User: What surface does this minibinder cover on its target, the Peptidase C39-like protein from Roseimicrobium gellanilyticum?

Target: MRRGVRVNSLALAVSLFAFTQCAQKSLGHANVKIPEVSRATQTSPLAFDKPTPIEQQTRHDCGIAALEHAAKLWGVDLSAKLPLELRVQPSSLASLATLAKRHGFEAYVMQAGSEGLDPYKEVNLQLADERPLILLLRFPPSIGGMWSYIRAVQKSPDFHANPSQWQRHFVVLTASSGSHTNGIAQKYTLMDPASGRYRNVGMWWLDLFWRRQDAKYLLIGK

Starting binder: MRELTEVTKDFMEYLLMYMPEEIEKVKVEDAKTVEELKEKLKKHKDNPNIGLALKMLEFFAKKE

Co-folded model of the target and the binder:
């Protein structure tokens, strides 16, 4: 029986601009409110204390590690509660959202910019509300494909990839810093399960590997 | 000499996912600057994938 399996399809229905007018799926809206819960320390331009990063255990479980880290930022330790079987298969944002809900979180799969706000302004508002984001990144599947993508972006400021066959990777975006021009930060801090380290990236890097794809993220809260 | 940024380090780890044997021969972990990394890659540029990696290193290094 597949009861409840559709919970995130509403959030995914999204809201493609013109398409929001056609789609009923705006029920999972970019403005979804997350209940007030115990919070990690507010992350402003620089995070002062960061929880120990979580390294992925397999080549497939970066999403699980990202979820464990995001849960830790909400004061919940999932490390002993998730079955090992989940770590041998790739995740999706929908599967991570379902998993988060089973463990007491509200969870919403979002597409930044779908409600008309600049994607980086949306991200910065979420971070200012102490909401870390699980970003879905995508990388071309070969080094030649990566070079071709970089060249296409250099030639066209509005180039967007069709990333359906690209390598998926999940990270946790935890802070923004630096000068905020029009509500847009120029630097971001993320926890990357591939290395188990925090990394600082410029907005150009997120633009290349996140926004120009489909700008999807998972928002969780308690 | 430019020190390696987090983005350049991430790029090299990305390459290890796709061509681990080639990148292991380069010994990228010993490089502390962009120039050192370029020199290590250039020793292996007869491999076409290393040639592309050099081009991408120039791109990433300029963005920092």
């Amino acid at each position: 029986m597949r009861r409840g399996v559709r919970v995130n399809s509403l959030a995914l229905a999204v809201s493609l601009f013109a398409f929001t007018q056609c789609a009923q799926k705006s029920l999972g809206h970019a403005n979804v409110k997350i209940p007030e819960v115990s919070r990690a320390t507010q992350t402003s331009p620089l995070a002062f204390d960061k929880p120990t990063p979580i390294e992925q255990q397999t080549r497939h479980d970066c999403g699980i590690a990202a979820l464990e880290h995001a849960a830790k930022l909400w004061g919940v330790d999932l490390s002993a509660k998730l079955p090992l079987e989940l770590r041998v298969q790739p995740s999706s944002l929908a599967s991570l959202a379902t998993l988060a809900k089973r463990h007491g979180f509200e969870a919403y799969v979002m597409q930044a910019g779908s409600e008309g706000l600049d994607p980086y302004k949306e991200v910065n508002l979420q971070l200012a509300d102490e909401r870390p984001l699980i970003l879905l990144l995508r990388f071309p599947p070969s080094i030649g494909g990566m070079w071709s993508y970089i060249r296409a972006v250099q030639k066209s400021p509005d180039f967007h990839a069709n990333p359906s066959q690209w390598q998926r990777h999940f990270v946790v975006l935890t802070a923004s810093s630096g000068s905020h021009t029009n509500g847009i930060a120029q630097k971001y801090t993320l926890m990357d399960p591939a290395s188990g380290r925090y990394r600082n990236v410029g907005m150009w890097w997120l633009d290349l590997f996140w926004r120009r794809q489909d700008a999807k993220y998972l928002l969780i809260g308690k | 000499m430019r020190e390696l940024t987090e983005v350049t380090k991430d790029f090299m780890e990305y390459l290890l996912m796709y061509m681990p044997e080639e990148i292991e021969k380069v010994k990228v972990e010993d490089a502390k600057t962009v120039e050192e990394l370029k020199e290590k890659l250039k020793k292996h540029k007869d491999n076409p994938n290393i040639g592309l990696a050099l081009k991408m290193l120039e791109f990433f290094a300029k963005k920092e």

Reply: A largely hydrophobic one with a charged edge. Binder helix 4 lies against target I143, M146, W147, I150 and W204, while helix 1 reaches target F139, P141, V201, R197 and R199. All structures and binding effects here are computed rather than measured, and may be mistaken. Each variant is built on the baseline, the best design so far.

User: What does D10E+Y14F+K32E+F59K do?

Reply: It is predicted to impair binding severely. In the baseline, binder D10 forms a salt bridge with target R199, Y14 rests on target F139 and M146, and F59 meets target I150 and Q154. The variant has no reliable pose, so its contacts are unknown.

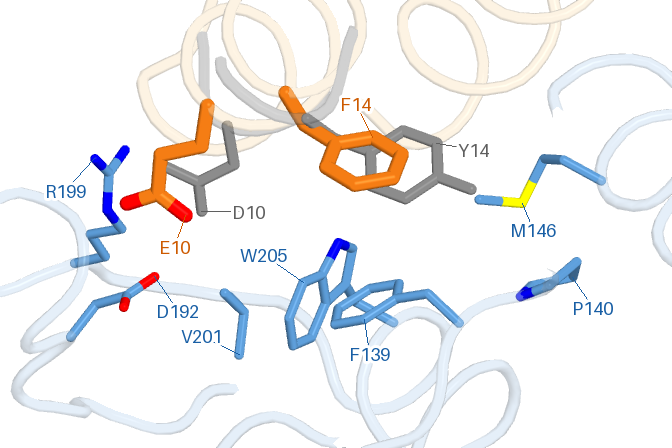
Y14F and D10E overlaid on the baseline pose, with old side chains gray, new ones orange and target residues, including F139, M146 and R199, blue. Each close-up shows one of several predicted models, with close polar atoms joined by dashes; only those that persist from model to model count as bonds in the text.

User: And Y14N+G51K+F59N+K63N?

Reply: It is less likely to bind, by the model, and its placement is uncertain. Small polar side chains replace two interface rings, which may leave target F139 and I150 poorly covered.

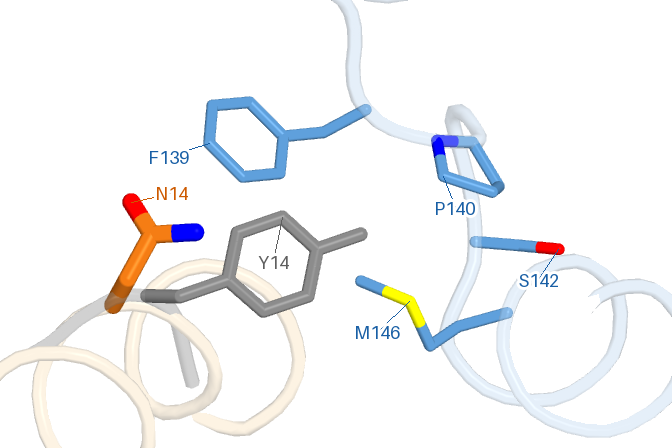
Y14N on the baseline pose, beside target F139 and M146.

User: What about E13S+N49S+K63D+E64Y?

Reply: Predicted binding is about unchanged, and the baseline stays. The binder shifts, losing its salt bridges to target R197 and R199, while its F11 gains contact with target I150 and W204. These changes may offset each other.

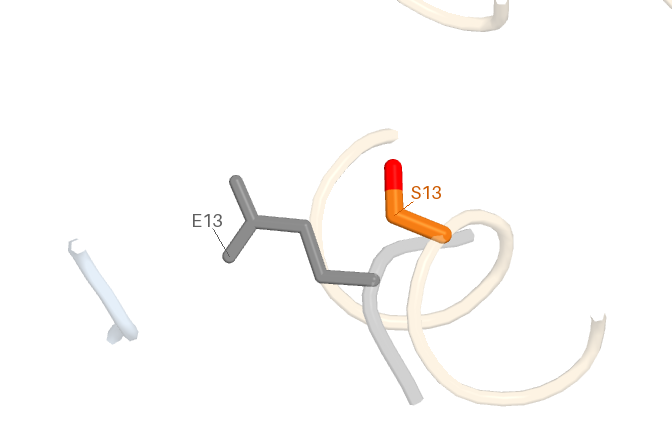
E13S, with the old binder laid onto the new pose.

User: How does Y14F+A53T+K55M+F60L fare?

Reply: By the model, it is much less likely to bind. No dependable pose emerges. Binder Y14 loses its hydroxyl and F60 the ring that covered target I150 and W204, but their effects cannot be separated from the rest.

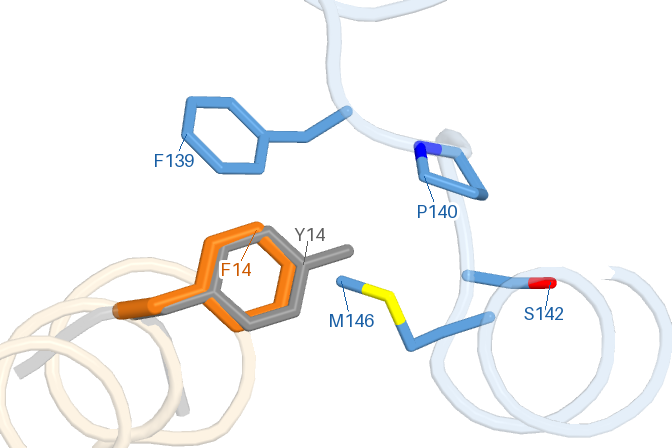
Y14F on the baseline pose, near target F139, P140 and S142.

User: And V7M+Y18L+L52M+K63W?

Reply: This set is predicted to impair binding. All four positions touched the target, including binder Y18 at target P141 and binder L52 at target I143 and W147. The replacements are hydrophobic, so shape may matter, though no trustworthy pose shows how.

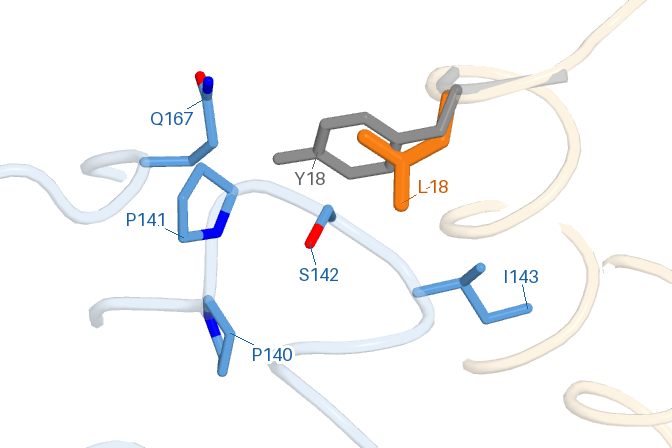
Y18L on the baseline pose, by target P141 and I143.

User: What happens with V7D+Y18F+H44Y+F59N?

Reply: The model makes it less likely to bind. Binder V7, which lay against target V201 and W204, and F59, against target I150, both turn polar. The new contacts are too uncertain to identify a cause.

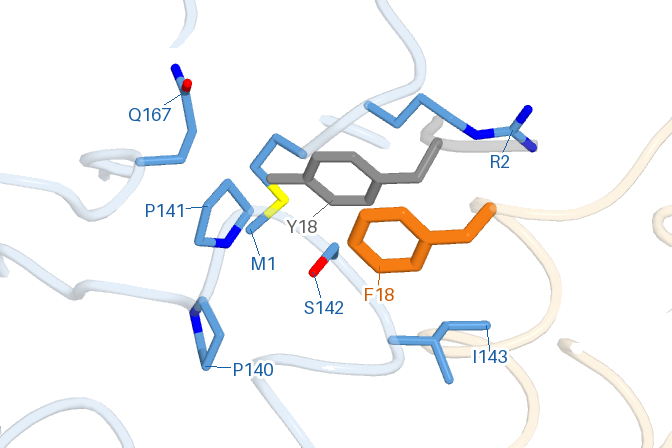
Y18F with target P140, P141 and Q167.

User: And E6Y+M19V+K55Y+K63R?

Reply: These mutations are predicted to impair binding sharply. Binder K55 and K63 lay along target W147 and W204, as a lysine's long carbon chain can. Bulkier replacements may fit poorly, but the variant cannot be placed reliably.

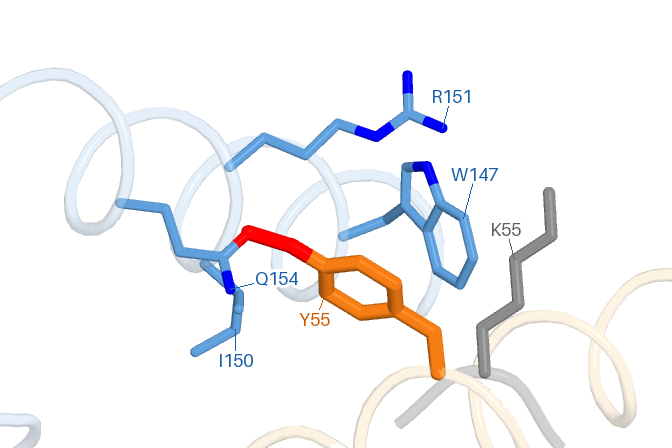
K55Y with target W147, I150 and R151.

User: What of E6Q+D10V+E13W+N49Y?

Reply: It is far less likely to bind, by the model, with no settled pose. It removes the acids that paired with target R197 and R199, and the replacements may offer little in return.

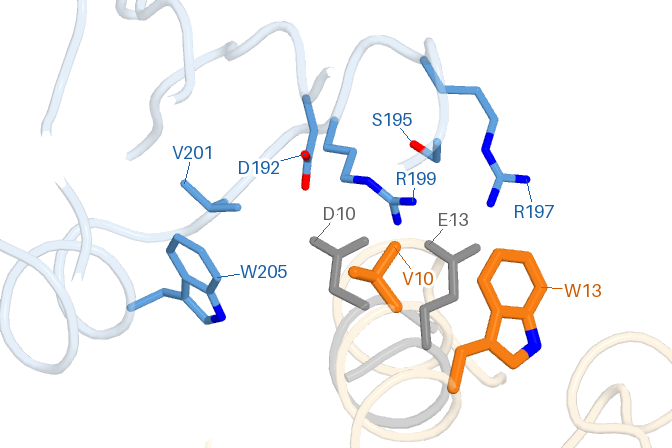
D10V and E13W on the baseline pose, near target R197 and R199.

User: How about D10M+E13Q+A53S+F59L?

Reply: It is predicted to improve binding and becomes the baseline. Binder M10 gives up a salt bridge but stretches across target L190, D192, R199 and W205, and binder Y14 gains a hydrogen bond to target D192. Binder Q13 loses the pairing with target R197, and L59 keeps only target Q154. Methionine's flexible, nonpolar reach is a plausible cause, though it is not isolated.

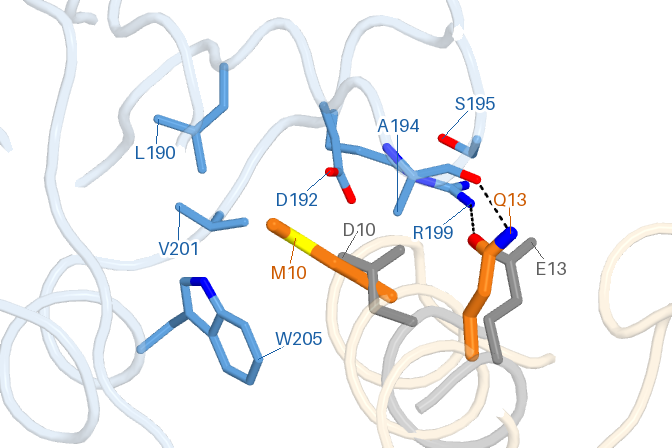
D10M and E13Q with target L190, D192, R199 and W205.

User: And V7I+Y14Q+L15M+L52V?

Reply: This combination is predicted to impair binding greatly. Binder Y14 sat among target F139, H169 and W205 while bonding to D192. Glutamine probably cannot fill that space as a ring does, although there is no credible pose to check.

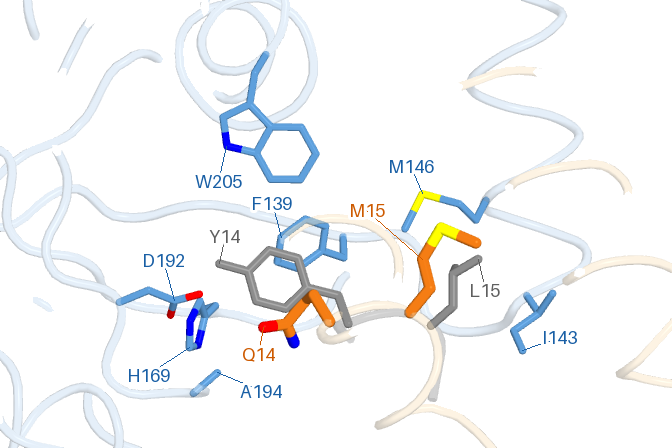
Y14Q and L15M on the baseline pose, among target F139, M146, H169 and D192.

User: What does V7D do alone?

Reply: It makes the design more likely to bind, by the model, and is carried forward. Binder D7 still touches target V201 and W204, and adds hydrogen bonds to the target's G202 backbone and W204, plus a backbone hydrogen bond with W205. Aspartate often suits the start of a helix, which may explain the gain. The same mutation appeared in an earlier losing set, so a group's outcome need not apply to each member.

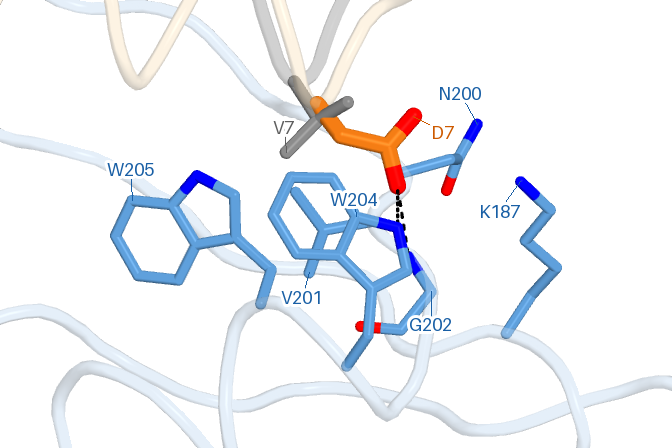
V7D with target V201, G202, W204 and W205.

User: And Y14F+E24I+E29K+L52M?

Reply: The model finds it much less likely to bind and gives no firm pose. Phenylalanine lacks the hydroxyl with which binder Y14 could bond to target H169 and D192. Also gone are binder E24, which paired with target R59, and binder E29, which paired with target R197 and R199.

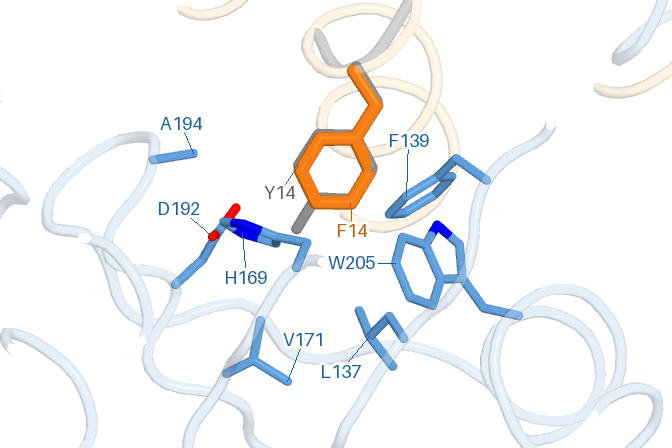
Y14F on the baseline pose, among target F139, H169 and D192.

User: What about D7V+M10D+E24S+L59Y?

Reply: It is predicted to impair binding heavily. In a shifted pose, binder V7 loses the aspartate's hydrogen bonds, D10 trades broad packing for a salt bridge to target R199, and S24 lets go of target R59. Binder Y59 gains target I150, apparently too little to compensate.

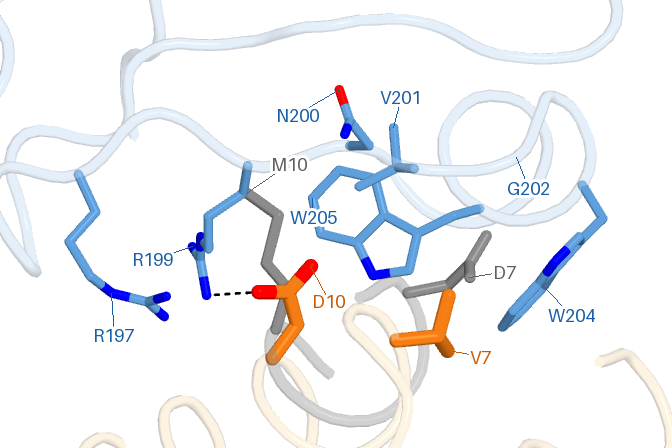
M10D and D7V with target R199, W204 and W205.

User: And M10D+Q13D+E24S+L54F?

Reply: By the model, it is far less likely to bind, and its position is unresolved. Like the previous variant, it removes binder M10 and E24, suggesting that the packing around target W205, the salt bridge to target R59, or both matter.

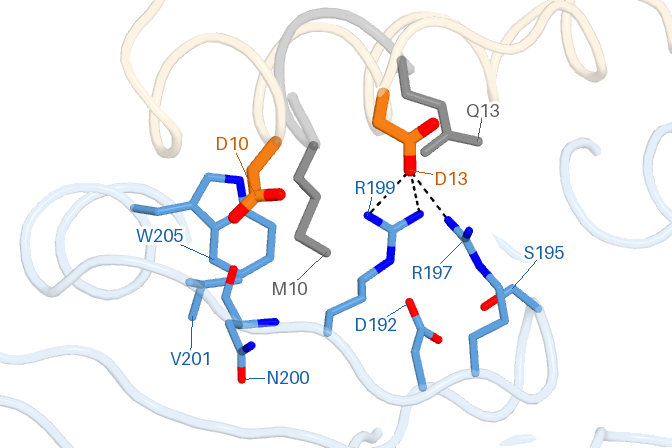
M10D and Q13D with target D192, R199 and W205.

User: What does Q13E do alone?

Reply: It leaves predicted binding much the same and is not kept. Binder residue 13 swaps a hydrogen bond with target R199 for a salt bridge, while contacts elsewhere, including binder D7's bond with target W205, drop away.

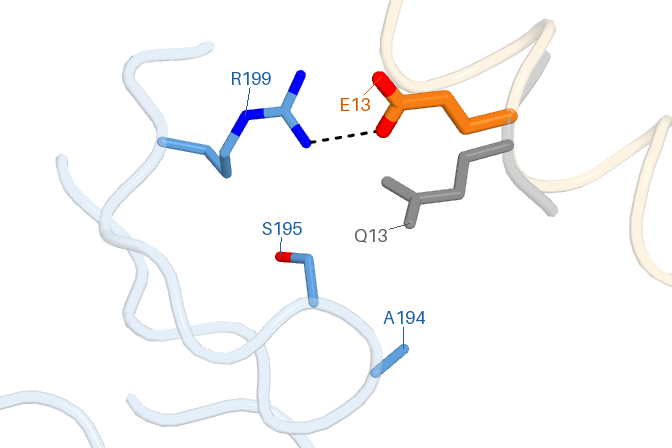
Q13E with target A194, S195 and R199.

User: And D7V+Q13E+Y18H+L59Y?

Reply: It is predicted to improve binding and becomes the baseline. The pose shifts. Where binder Y18 bonded to the target's P140 backbone, H18 bonds to its P141 backbone and to Q167. Binder Y14 now bonds to the backbone of target P140 and S142, and Y59 adds target I150. Binder E13 pairs with target R199 but sits near the like-charged D192. The gains appear to outweigh the hydrogen bonds lost with binder D7, though no single mutation can take the credit.

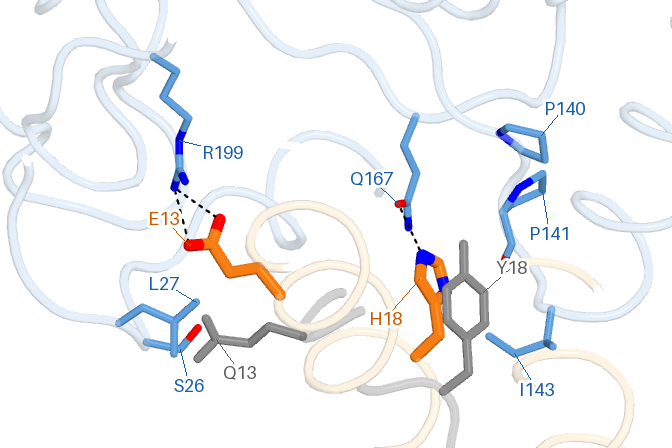
Y18H and Q13E near target P141, Q167 and R199, with the old binder laid onto the new pose.

User: Which design is best overall?

Reply: That one, which is far more likely to bind than the start, by the model. It carries D10M+Y18H+A53S+F59Y, with positions 7 and 13 back at their starting residues.

Final binder: MRELTEVTKMFMEYLLMHMPEEIEKVKVEDAKTVEELKEKLKKHKDNPNIGLSLKMLEYFAKKE

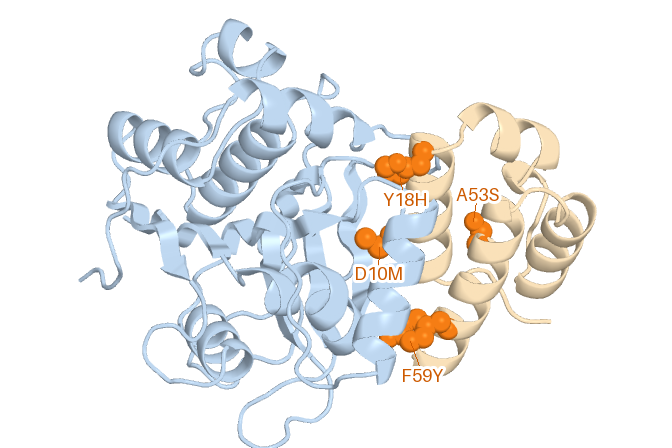
The whole final complex, target pale blue and binder pale orange, with side chains that differ from the start as orange spheres.

User: So what does this target want from a binder?

Reply: On binder helix 1, the predictions favor tyrosine at 14, with a ring for target F139 and a hydroxyl for hydrogen bonds. Every variant replacing it fared worse, though always alongside other mutations. They also favor methionine at 10 against target R199 and W205, and a hydrogen-bonding ring at 18 beside target P141. Position 7, by target W204, seems to depend on the pose: aspartate helped alone, yet the best design has valine. Position 13 accepts glutamate or glutamine near target R199.

On helix 4, the favored designs keep binder L52, M56 and F60 over the target's hydrophobic patch, K55 and K63 along its tryptophans, and leucine or an aromatic at 59.

With the caution that these mutations came in groups, the predictions argue against replacing binder Y14, exchanging M10 for aspartate, putting lysine or asparagine at 59, or removing E24.